# Substitutions in a minibinder against YafQ

A methionine on a helix of the bacterial mRNA interferase YafQ lay in the midst of the site studied here, bordered by other hydrophobic side chains, a lysine and a strand carrying serines. The binder was a helical miniprotein of 83 residues. All structures and outcomes were computed, so each verdict describes the predicted quality of an interface, untested by experiment.

Target sequence: MTSKKTAKDKRAVLPRSSDYTKEFLADWQRLSRSGRYDMGKLKQVMMLIIANDEPLGAEWVDHALSGNQWKNCRELHVGGNFLLIYRIEPLSKFEMVVFVRTGTHSELFK

Starting binder: QTEEEEKEKYLKELIEEGLKIYEENSDYSEEQKKKYEALLKMALEKFKERVKENKSISMSRKELKSAFYDFFNTVIKILFMPQ

Backbone model:
Amino acid sequence: MTSKKTAKDKRAVLPRSSDYTKEFLADWQRLSRSGRYDMGKLKQVMMLIIANDEPLGAEWVDHALSGNQWKNCRELHVGGNFLLIYRIEPLSKFEMVVFVRTGTHSELFK
Amino acid sequence: QTEEEEKEKYLKELIEEGLKIYEENSDYSEEQKKKYEALLKMALEKFKERVKENKSISMSRKELKSAFYDFFNTVIKILFMPQ
């Protein structure tokens, strides 16, 4: 019996366009100035989300958030206490990813 | 044949243009430049495949170029995000 992983239908999956919120930009600048966060790793995972070539690896701990304030939002872990919150929005031609917030858990979930 | 082949050829030319713009404007180290270039190329190739798969859409070269650069610019916005 062959154990066969279901092949992903990449023809139906498109790269996403992208944008970011004013709050995300402020978060980014704050984290960059602190020097304590790997901003290159954050940019790397943002590009993986945009390319949408395959599901994010389990190491990112990507998951949906609950609550009306986070409707349609997902969270992943760039590192220990270093989070990225984003949402996926449909468009007429393809999906758009909006990068919503980044920072520590306490900063984002007061 | 020829319409699909011409469309494929033009999309490849647009991708080469986009990659060249990235290369000429990137300040990353060689290692990071190669990593992000690979991600950019992957995204642009997926754009090309989506356009090819939609055989019911007839787009002029002008329309195709416009759609390509709309997508390309959203990706580049992230790659060159200010610090």
């Amino acid at each position: 019996m062959t154990s066969k992983k279901t092949a992903k239908d990449k023809r139906a999956v498109l790269p996403r366009s992208s944008d970011y919120t004013k709050e995300f930009l402020a978060d980014w600048q704050r984290l960059s100035r602190s020097g304590r966060y790997d901003m290159g790793k954050l940019k790397q995972v943002m590009m993986l989300i945009i390319a949408n070539d395959e599901p994010l690896g389990a190491e990112w701990v990507d998951h949906a958030l609950s609550g009306n304030q986070w409707k349609n939002c997902r969270e992943l872990h760039v590192g220990g206490n270093f989070l990225l919150i984003y949402r996926i929005e449909p468009l007429s031609k393809f999906e758009m990813v909006v990068f919503v917030r980044t920072g520590t858990h306490s900063e984002l979930f007061k | 044949q020829t319409e699909e082949e011409e469309k494929e050829k033009y999309l490849k030319e647009l991708i080469e243009e986009g990659l060249k713009i990235y290369e000429e404007n990137s300040d990353y180290s060689e290692e990071q430049k190669k990593k992000y270039e690979a991600l950019l190329k992957m995204a642009l190739e997926k754009f090309k495949e989506r356009v090819k798969e939609n055989k019911s859409i007839s787009m002029s070269r002008k329309e195709l170029k416009s759609a390509f650069y709309d997508f390309f610019n959203t990706v580049i916005k992230i790659l060159f995000m200010p610090q």

At the start, binder Leu39, Val75 and Ile78 converged on that methionine, target Met47, while the binder's tail ran past target Trp28. Every substitution below was made in the binder, and each variant was compared with the incumbent, the best design up to that point.

## Val75 to Thr, Leu79 to Lys, Gln83 to His

In helix 3, Val75 rested on target Met47 and the Leu79 backbone hydrogen-bonded to target Lys43. The terminal Gln83 hydrogen-bonded to target Ser32. The variant came out far behind in the prediction and could not be placed reliably. Polar groups near the methionine, including a positive charge close to the target's lysine, were plausible liabilities.

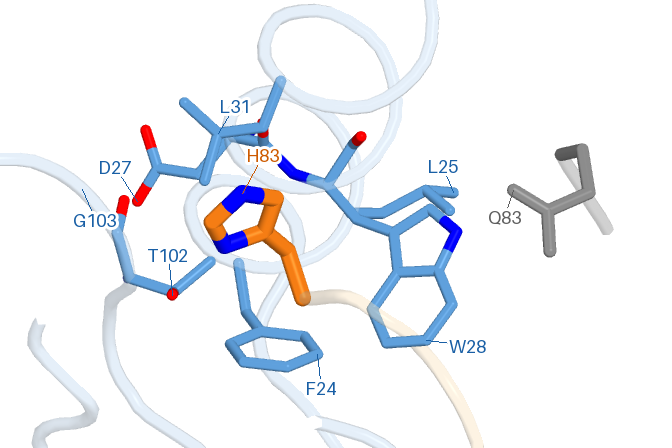
Gln83 to His near target Phe24, Leu25 and Trp28, with the variant laid onto the earlier pose (old side chain gray, new one orange, target blue). Dashes in these pictures mark polar contacts in a single prediction; the text follows the consensus of the predictions, so the two can differ.

## Tyr28 to Val, Phe47 to Tyr, Leu79 to Phe

Binder Tyr28, in a loop, had no lasting partner, and Phe47 in helix 2 grazed target Pro15. Leu79 made its backbone bond to target Lys43. Together the substitutions were predicted to impair binding. The model settled on no dependable arrangement, leaving the cause open.

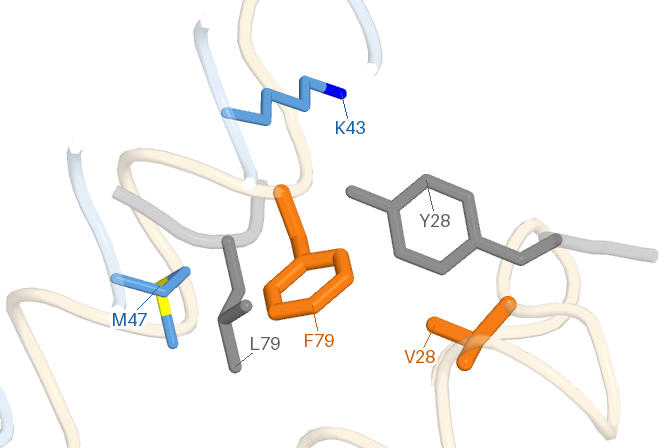
Leu79 to Phe and Tyr28 to Val, with target Lys43 and Met47.

## Leu39 to Met, Pro82 to Leu

Leu39 in helix 2 lay against target Met47. In the tail, Pro82 touched target Leu25 and made a backbone hydrogen bond to target Trp28. This pair ranked worse, and its placement was uncertain. Both replacements were more flexible than the originals, which may have loosened the fit.

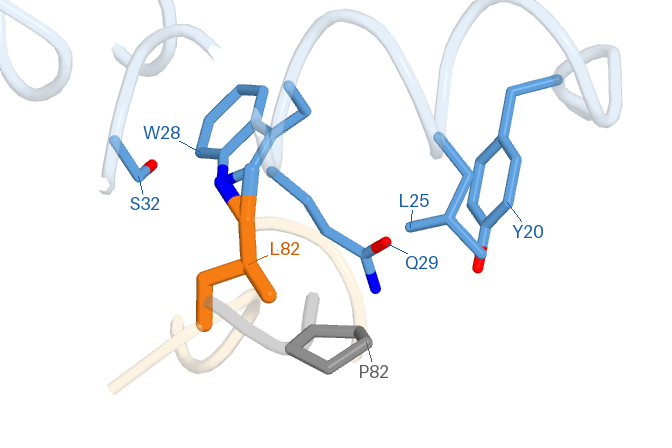
Pro82 to Leu among target Leu25, Trp28 and Ser32.

## Arg50 to Met, Phe71 to Tyr

Arg50 in helix 2 leaned on target Leu14, and Phe71 in helix 3 on target Pro15. With both replaced, the modelled interaction got much stronger, and the variant became the incumbent.

Met50 nestled against target Pro15, Lys93 and Phe94. Tyr71 kept target Pro15, reached Arg16, Ser17 and Phe94, and hydrogen-bonded to the Arg16 backbone. Elsewhere binder Tyr36 and Leu39 extended their hold on the target helix, although binder Lys46 lost its salt bridge to target Asp53. An uncharged chain probably suited the proline and phenylalanine better than arginine, while the tyrosine hydroxyl offered a polar anchor. Their separate contributions remained unknown.

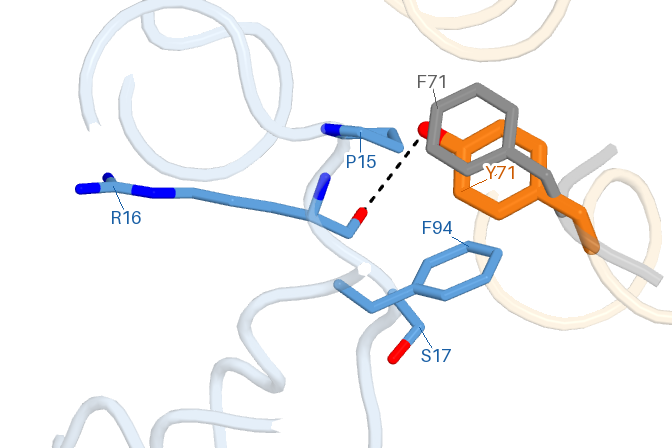
Phe71 to Tyr beside target Pro15, Arg16, Ser17 and Phe94.

## Asn54 to His, Gln83 to Thr

The loop residue Asn54 brushed target Lys93, and Gln83 now lay on target Met39. The variant ranked about level, so the incumbent stayed. His54 made fuller contact with the lysine and Thr83 kept the methionine, suggesting some latitude at these edges of the interface.

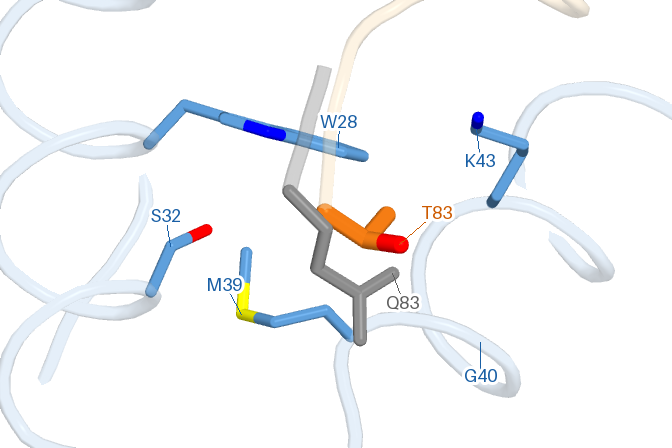
Gln83 to Thr near target Trp28, Met39 and Lys43.

## Leu39 to Thr, Val75 to Ile, Lys77 to Met

Leu39 spanned target Met47, Leu48 and Ala51, and Val75 touched target Met47 and Ile50. Lys77 in helix 3 formed a salt bridge with target Asp19 and lay along target Tyr20. The combination was computed to be strongly unfavorable.

The binder moved, leaving Thr39 and Ile75 with target Met47 alone. Met77 retained the tyrosine but could not pair with the aspartate. Lost hydrophobic coverage and the missing charge were both likely costs.

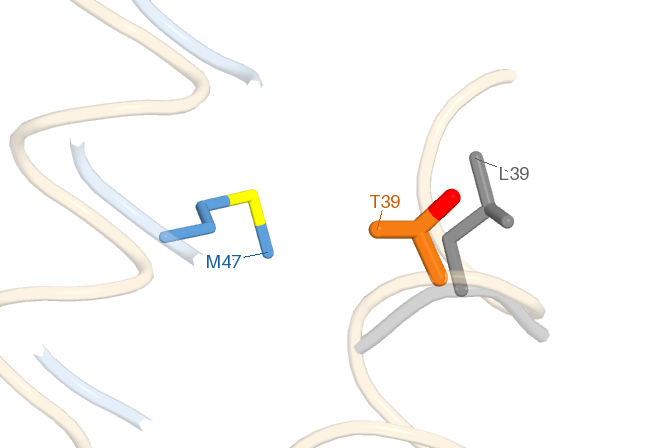
Leu39 to Thr at target Met47, with the old binder laid onto the new pose.

## Glu37 to Ala, Ile57 to Leu, Val75 to Ile

Neither Glu37 in helix 2 nor Ile57 in a loop engaged the target consistently, whereas Val75 sat on target Met47 and Ile50. This variant came out ahead in the prediction and was carried forward.

Ala37 and Leu57 stayed clear of the target, and Ile75 kept both partners. Binder Thr74 gained packing against target Ser18, while Gln83 slipped off target Met39. Isoleucine's extra carbon may have filled the hydrophobic patch better, though the other substitutions could have helped through the binder's fold. Its presence in the preceding variant showed that it guaranteed nothing alone.

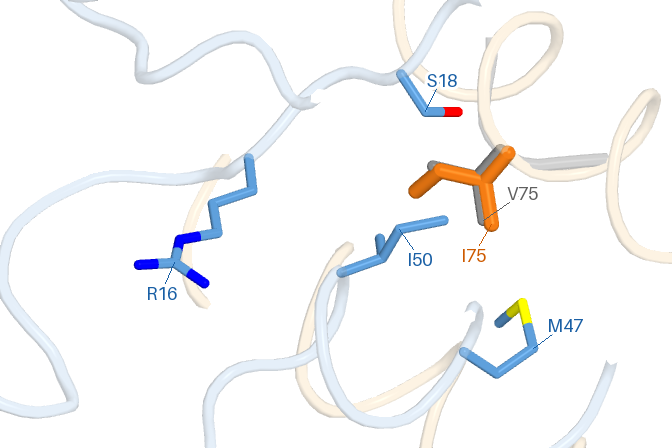
Val75 to Ile among target Arg16, Ser18, Met47 and Ile50.

## Ala43 to Met, Thr74 to Ala

Ala43 in helix 2 only skimmed target Pro15. Thr74 in helix 3 lay against target Ser17 and Ser18, hydrogen-bonding to the latter through both backbone and side chain. The pair ranked much worse.

Met43 reached target Met47 and Ala51, but the binder was displaced and its Tyr28 lost a hydrogen bond to target Lys43. Ala74 kept the backbone bond but lacked the hydroxyl for the other. Crowding by the methionine may have compounded that loss.

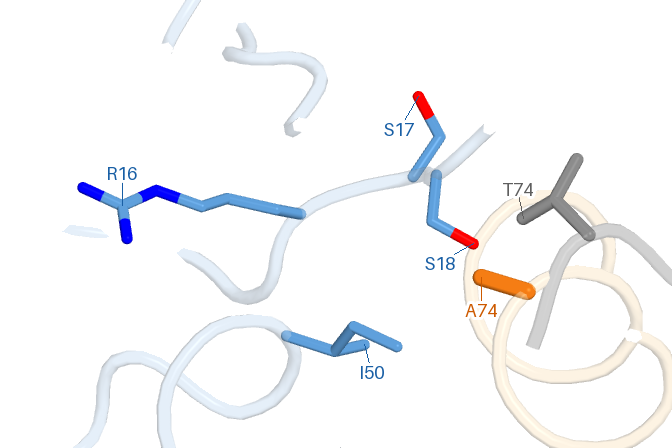
Thr74 to Ala beside target Ser17, Ser18 and Ile50.

## Phe47 to Ala, Ile75 to Phe, Leu79 to Val

Binder Phe47 now met target Phe94, Ile75 covered target Met47 and Ile50, and Leu79 added packing on Met47 to its backbone bond. The substitutions were predicted to impair binding severely. No trustworthy complex emerged, perhaps because two side chains shrank while a rigid ring entered a closely fitted patch.

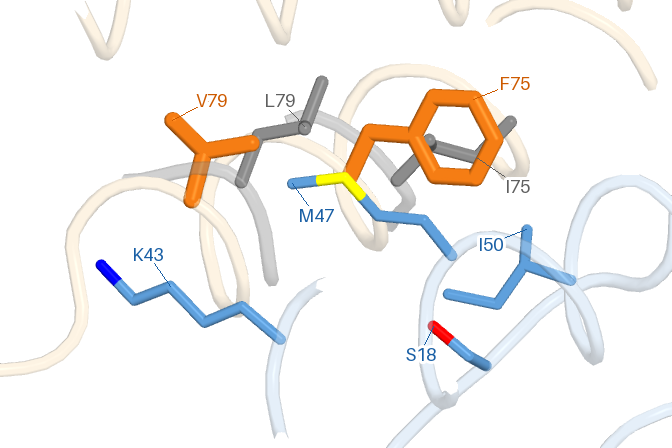
Ile75 to Phe and Leu79 to Val near target Lys43, Met47 and Ile50.

## Ala67 to Gly, Lys77 to Met

Ala67 in helix 3 had no regular partner, while Lys77 joined target Asp19 and Tyr20. The modelled interaction became much weaker. In a shifted complex, Gly67 grazed target Phe94 and Met77 held only the tyrosine. Losing the salt bridge again coincided with a large setback, although glycine could also have destabilized the helix.

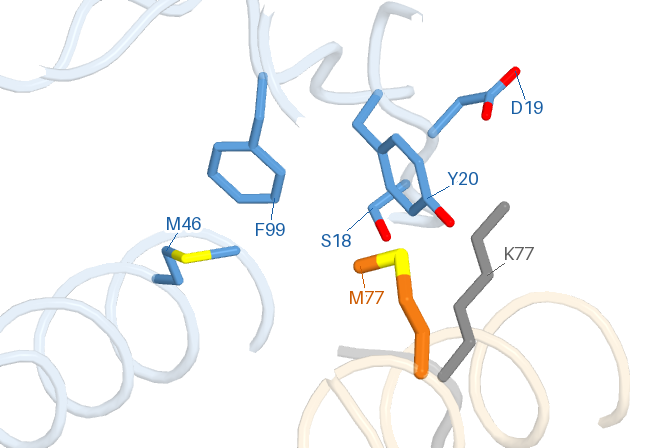
Lys77 to Met beside target Asp19 and Tyr20.

## Ala43 to Met, Met50 to Ala

Ala43 was at the fringe of target Pro15, and Met50 bridged target Pro15, Lys93 and Phe94. In the prediction this variant fell far behind. Met43 again found target Met47 and Ala51 as the binder moved, while Ala50 touched only target Leu14 and Pro15. Alanine was apparently too short to reach the phenylalanine, and the repeated displacement cast suspicion on bulk at position 43.

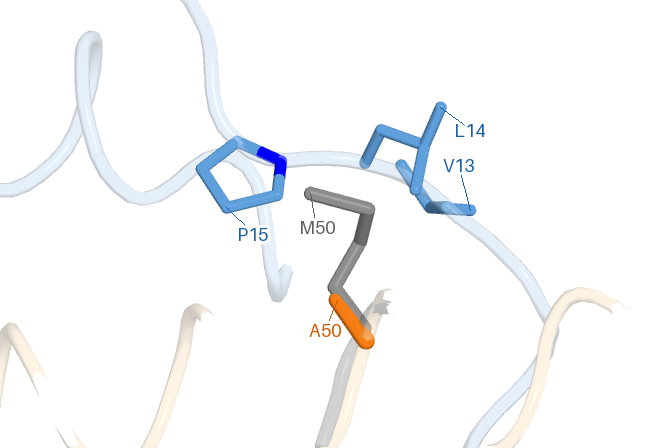
Met50 to Ala near target Val13, Leu14 and Pro15, with the old binder laid onto the new pose.

## Glu6 to Lys, Met50 to Ala, Thr74 to Ala

Glu6 in helix 1 was outside the interface. Met50 lay in the patch around target Phe94, and Thr74 on the target's two serines. This set was computed to be highly unfavorable.

Lys6 found no partner, Ala50 kept only target Pro15, and Ala74 only its backbone bond to target Ser18. Binder Tyr71 also lost its bond to target Arg16. The two truncations probably undermined a shared region of the interface.

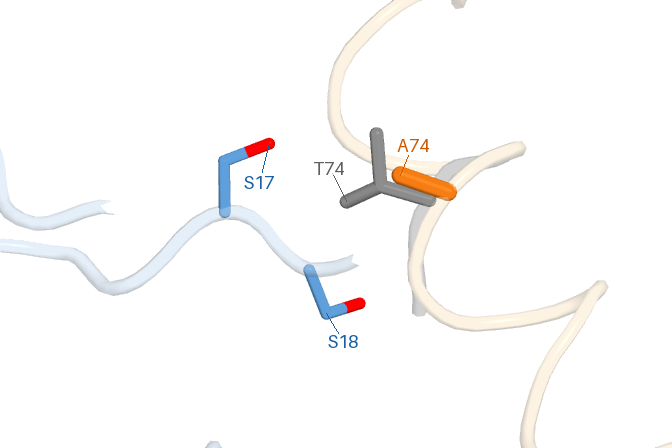
Thr74 to Ala opposite target Ser17 and Ser18.

## Met59 to Leu, Asp70 to Gly

Neither Met59, in a loop, nor Asp70, in helix 3, held the target steadily. The variant ranked far worse. Leu59 brushed target Lys93, Gly70 touched nothing consistently, and the binder shifted, breaking hydrogen bonds from its Tyr28 and Tyr36. Contacts at the substituted positions did not explain this; a helix loosened by glycine was one possibility.

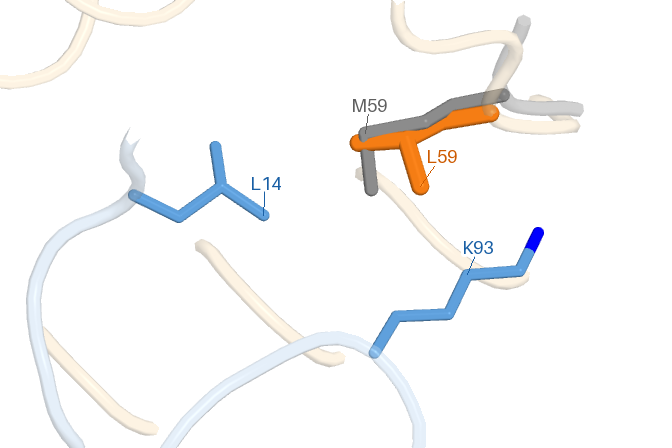
Met59 to Leu near target Leu14 and Lys93, with the old binder laid onto the new pose.

## Thr74 to Ala, Gln83 to Glu

Thr74 gripped target Ser17 and Ser18, while Gln83 hovered near target Trp28, Ser32, Met39 and Lys43. Predicted binding was greatly impaired.

Glu83 gained a salt bridge to target Lys43 and a backbone bond to Ser32. Ala74, however, scarcely reached target Ser18, and binder Phe47 and Tyr71 both left target Phe94. A charge pair on a mobile terminus seemingly could not compensate for the threonine.

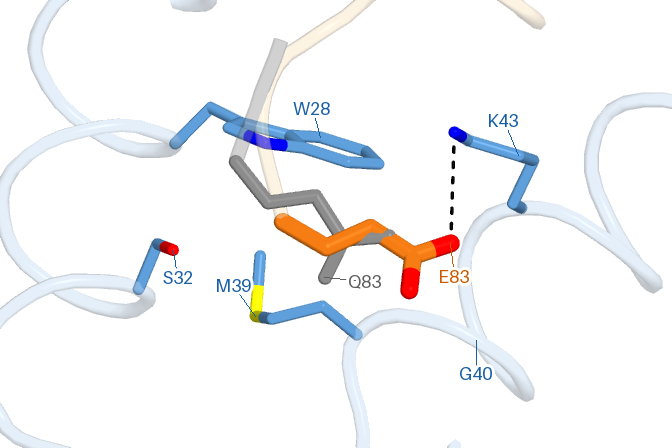
Gln83 to Glu among target Trp28, Ser32 and Lys43.

## Tyr28 to Phe, Leu39 to Thr

Binder Tyr28 hydrogen-bonded to target Lys43, and Leu39 covered target Met47, Leu48 and Ala51. The modelled interaction weakened sharply. Phe28, lacking a hydroxyl, lost its partner, and Thr39 again reached only the methionine. The binder moved, drawing its Tyr36 off target Gln44 and Met47. Both substitutions probably eroded the hold on this helix.

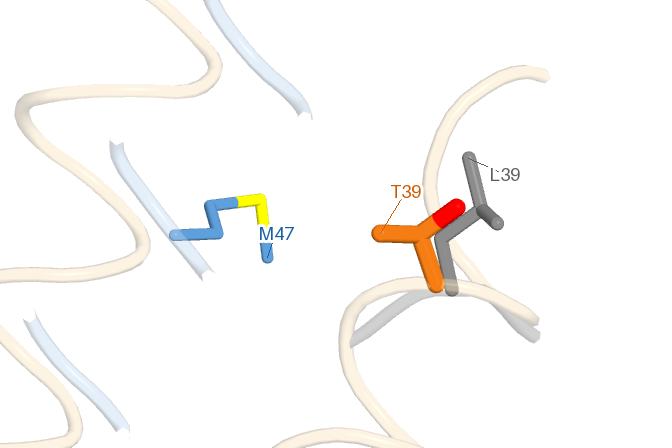
Leu39 to Thr facing target Met47, with the old binder laid onto the new pose.

## Tyr36 to Phe, Leu79 to Phe

Tyr36 in helix 2 hydrogen-bonded to the backbone of target Gly40 and Gln44 and lay across Lys43, Gln44 and Met47. Leu79 engaged target Lys43 and Met47. The pair came out well behind in the prediction.

Phe79 preserved the leucine's contacts, but Phe36 retained only target Lys43 in an altered pose. The missing hydroxyl was the likelier cause, though the added bulk at position 79 may have contributed.

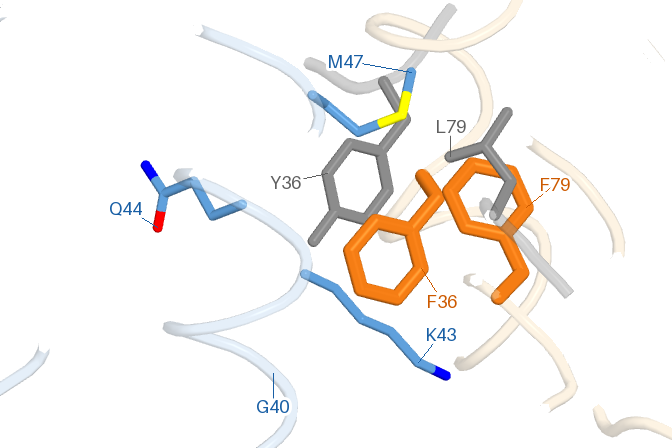
Tyr36 to Phe and Leu79 to Phe along target Gly40, Lys43, Gln44 and Met47.

## Phe47 to Trp, Tyr71 to Lys

Both binder rings touched target Phe94, and Tyr71 also followed target Pro15, Arg16 and Ser17. Replacing them was computed to be very unfavorable, and the complex was poorly defined. Lysine could not reproduce the tyrosine's flat surface, and tryptophan may have been too large.

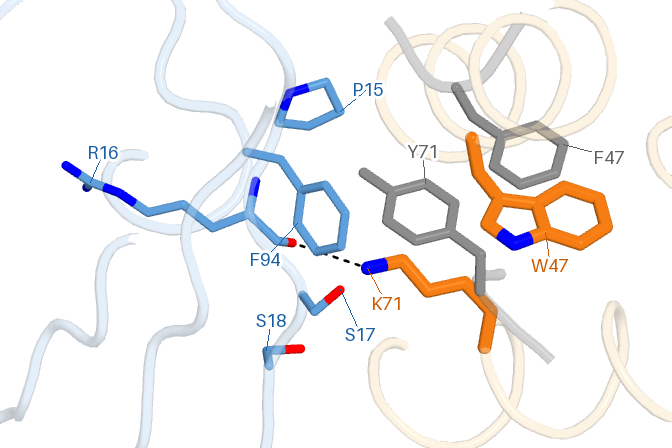
Tyr71 to Lys and Phe47 to Trp near target Pro15, Arg16 and Phe94.

## Gln32 to Met, Met81 to Phe

Gln32 in helix 2 had no stable contact. In the tail, Met81 sat among target Tyr20, Phe24 and Trp28, its backbone bonded to target Lys43. The variant ranked worse.

Met32 reached target Gln44, and Phe81 added target Leu25 to its existing partners, but binder Ile78 lost target Tyr20. The contacts offered little explanation, though a rigid ring may have fitted the aromatic pocket less comfortably than methionine.

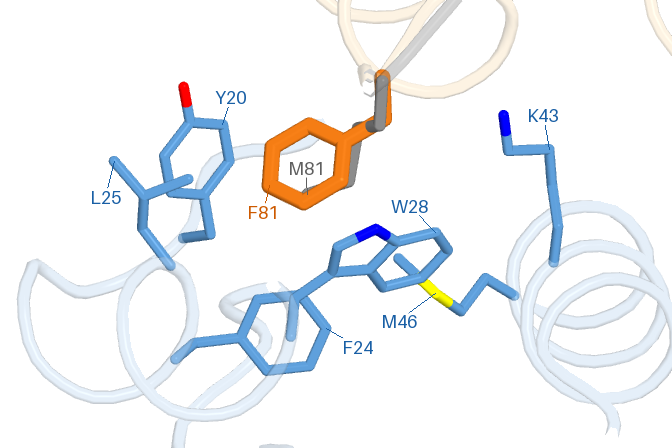
Met81 to Phe among target Tyr20, Phe24, Leu25 and Trp28.

## Leu39 to Phe, Phe47 to Val

Leu39 lay over target Met47, Leu48 and Ala51, and binder Phe47 against target Phe94. These substitutions were predicted to impair binding heavily, and no reliable docking resulted. Both stayed hydrophobic, suggesting that size and shape mattered as well.

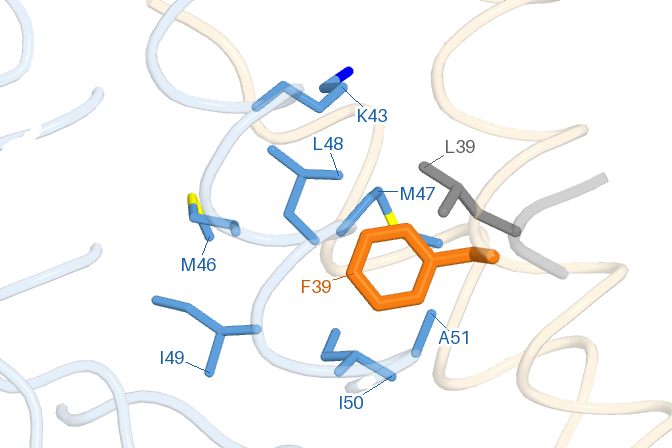
Leu39 to Phe near target Met47, Leu48 and Ala51, with the variant laid onto the earlier pose.

## The resulting design

The best design carried Arg50 to Met and Phe71 to Tyr, followed by Glu37 to Ala, Ile57 to Leu and Val75 to Ile. It ranked far better than the start, with a confidently predicted interface.

Final binder: QTEEEEKEKYLKELIEEGLKIYEENSDYSEEQKKKYAALLKMALEKFKEMVKENKSLSMSRKELKSAFYDYFNTIIKILFMPQ

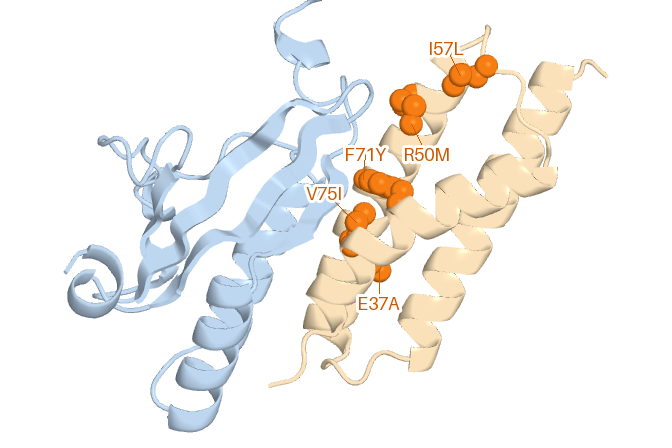
The final complex, with the target pale blue, the binder pale orange and side chains that differ from the start as orange spheres.

## What the predictions favored against YafQ

Because substitutions came in groups, the preferences at individual positions were inferences. The predictions favored aliphatic side chains around target Met47 and Ile50, supplied by binder Leu39, Ile75, Ile78 and Leu79. The patch at target Pro15 and Phe94 suited binder Phe47, an uncharged Met50 and Tyr71, while the aromatic pocket by target Trp28 suited a flexible Met81.

Polar anchors surrounded this packing. The favored design had hydroxyl groups on binder Tyr36, Tyr71 and Thr74 facing the target backbone, binder Tyr28 bonded to target Lys43, and a positive Lys77 opposite target Asp19.

The predictions argued against removing those anchors, shortening binder positions 39, 47 or 50, enlarging Ala43, placing phenylalanine at 39, 75, 79 or 81, and introducing glycine into helix 3. New contacts at the periphery did not make up for disturbing the central fit.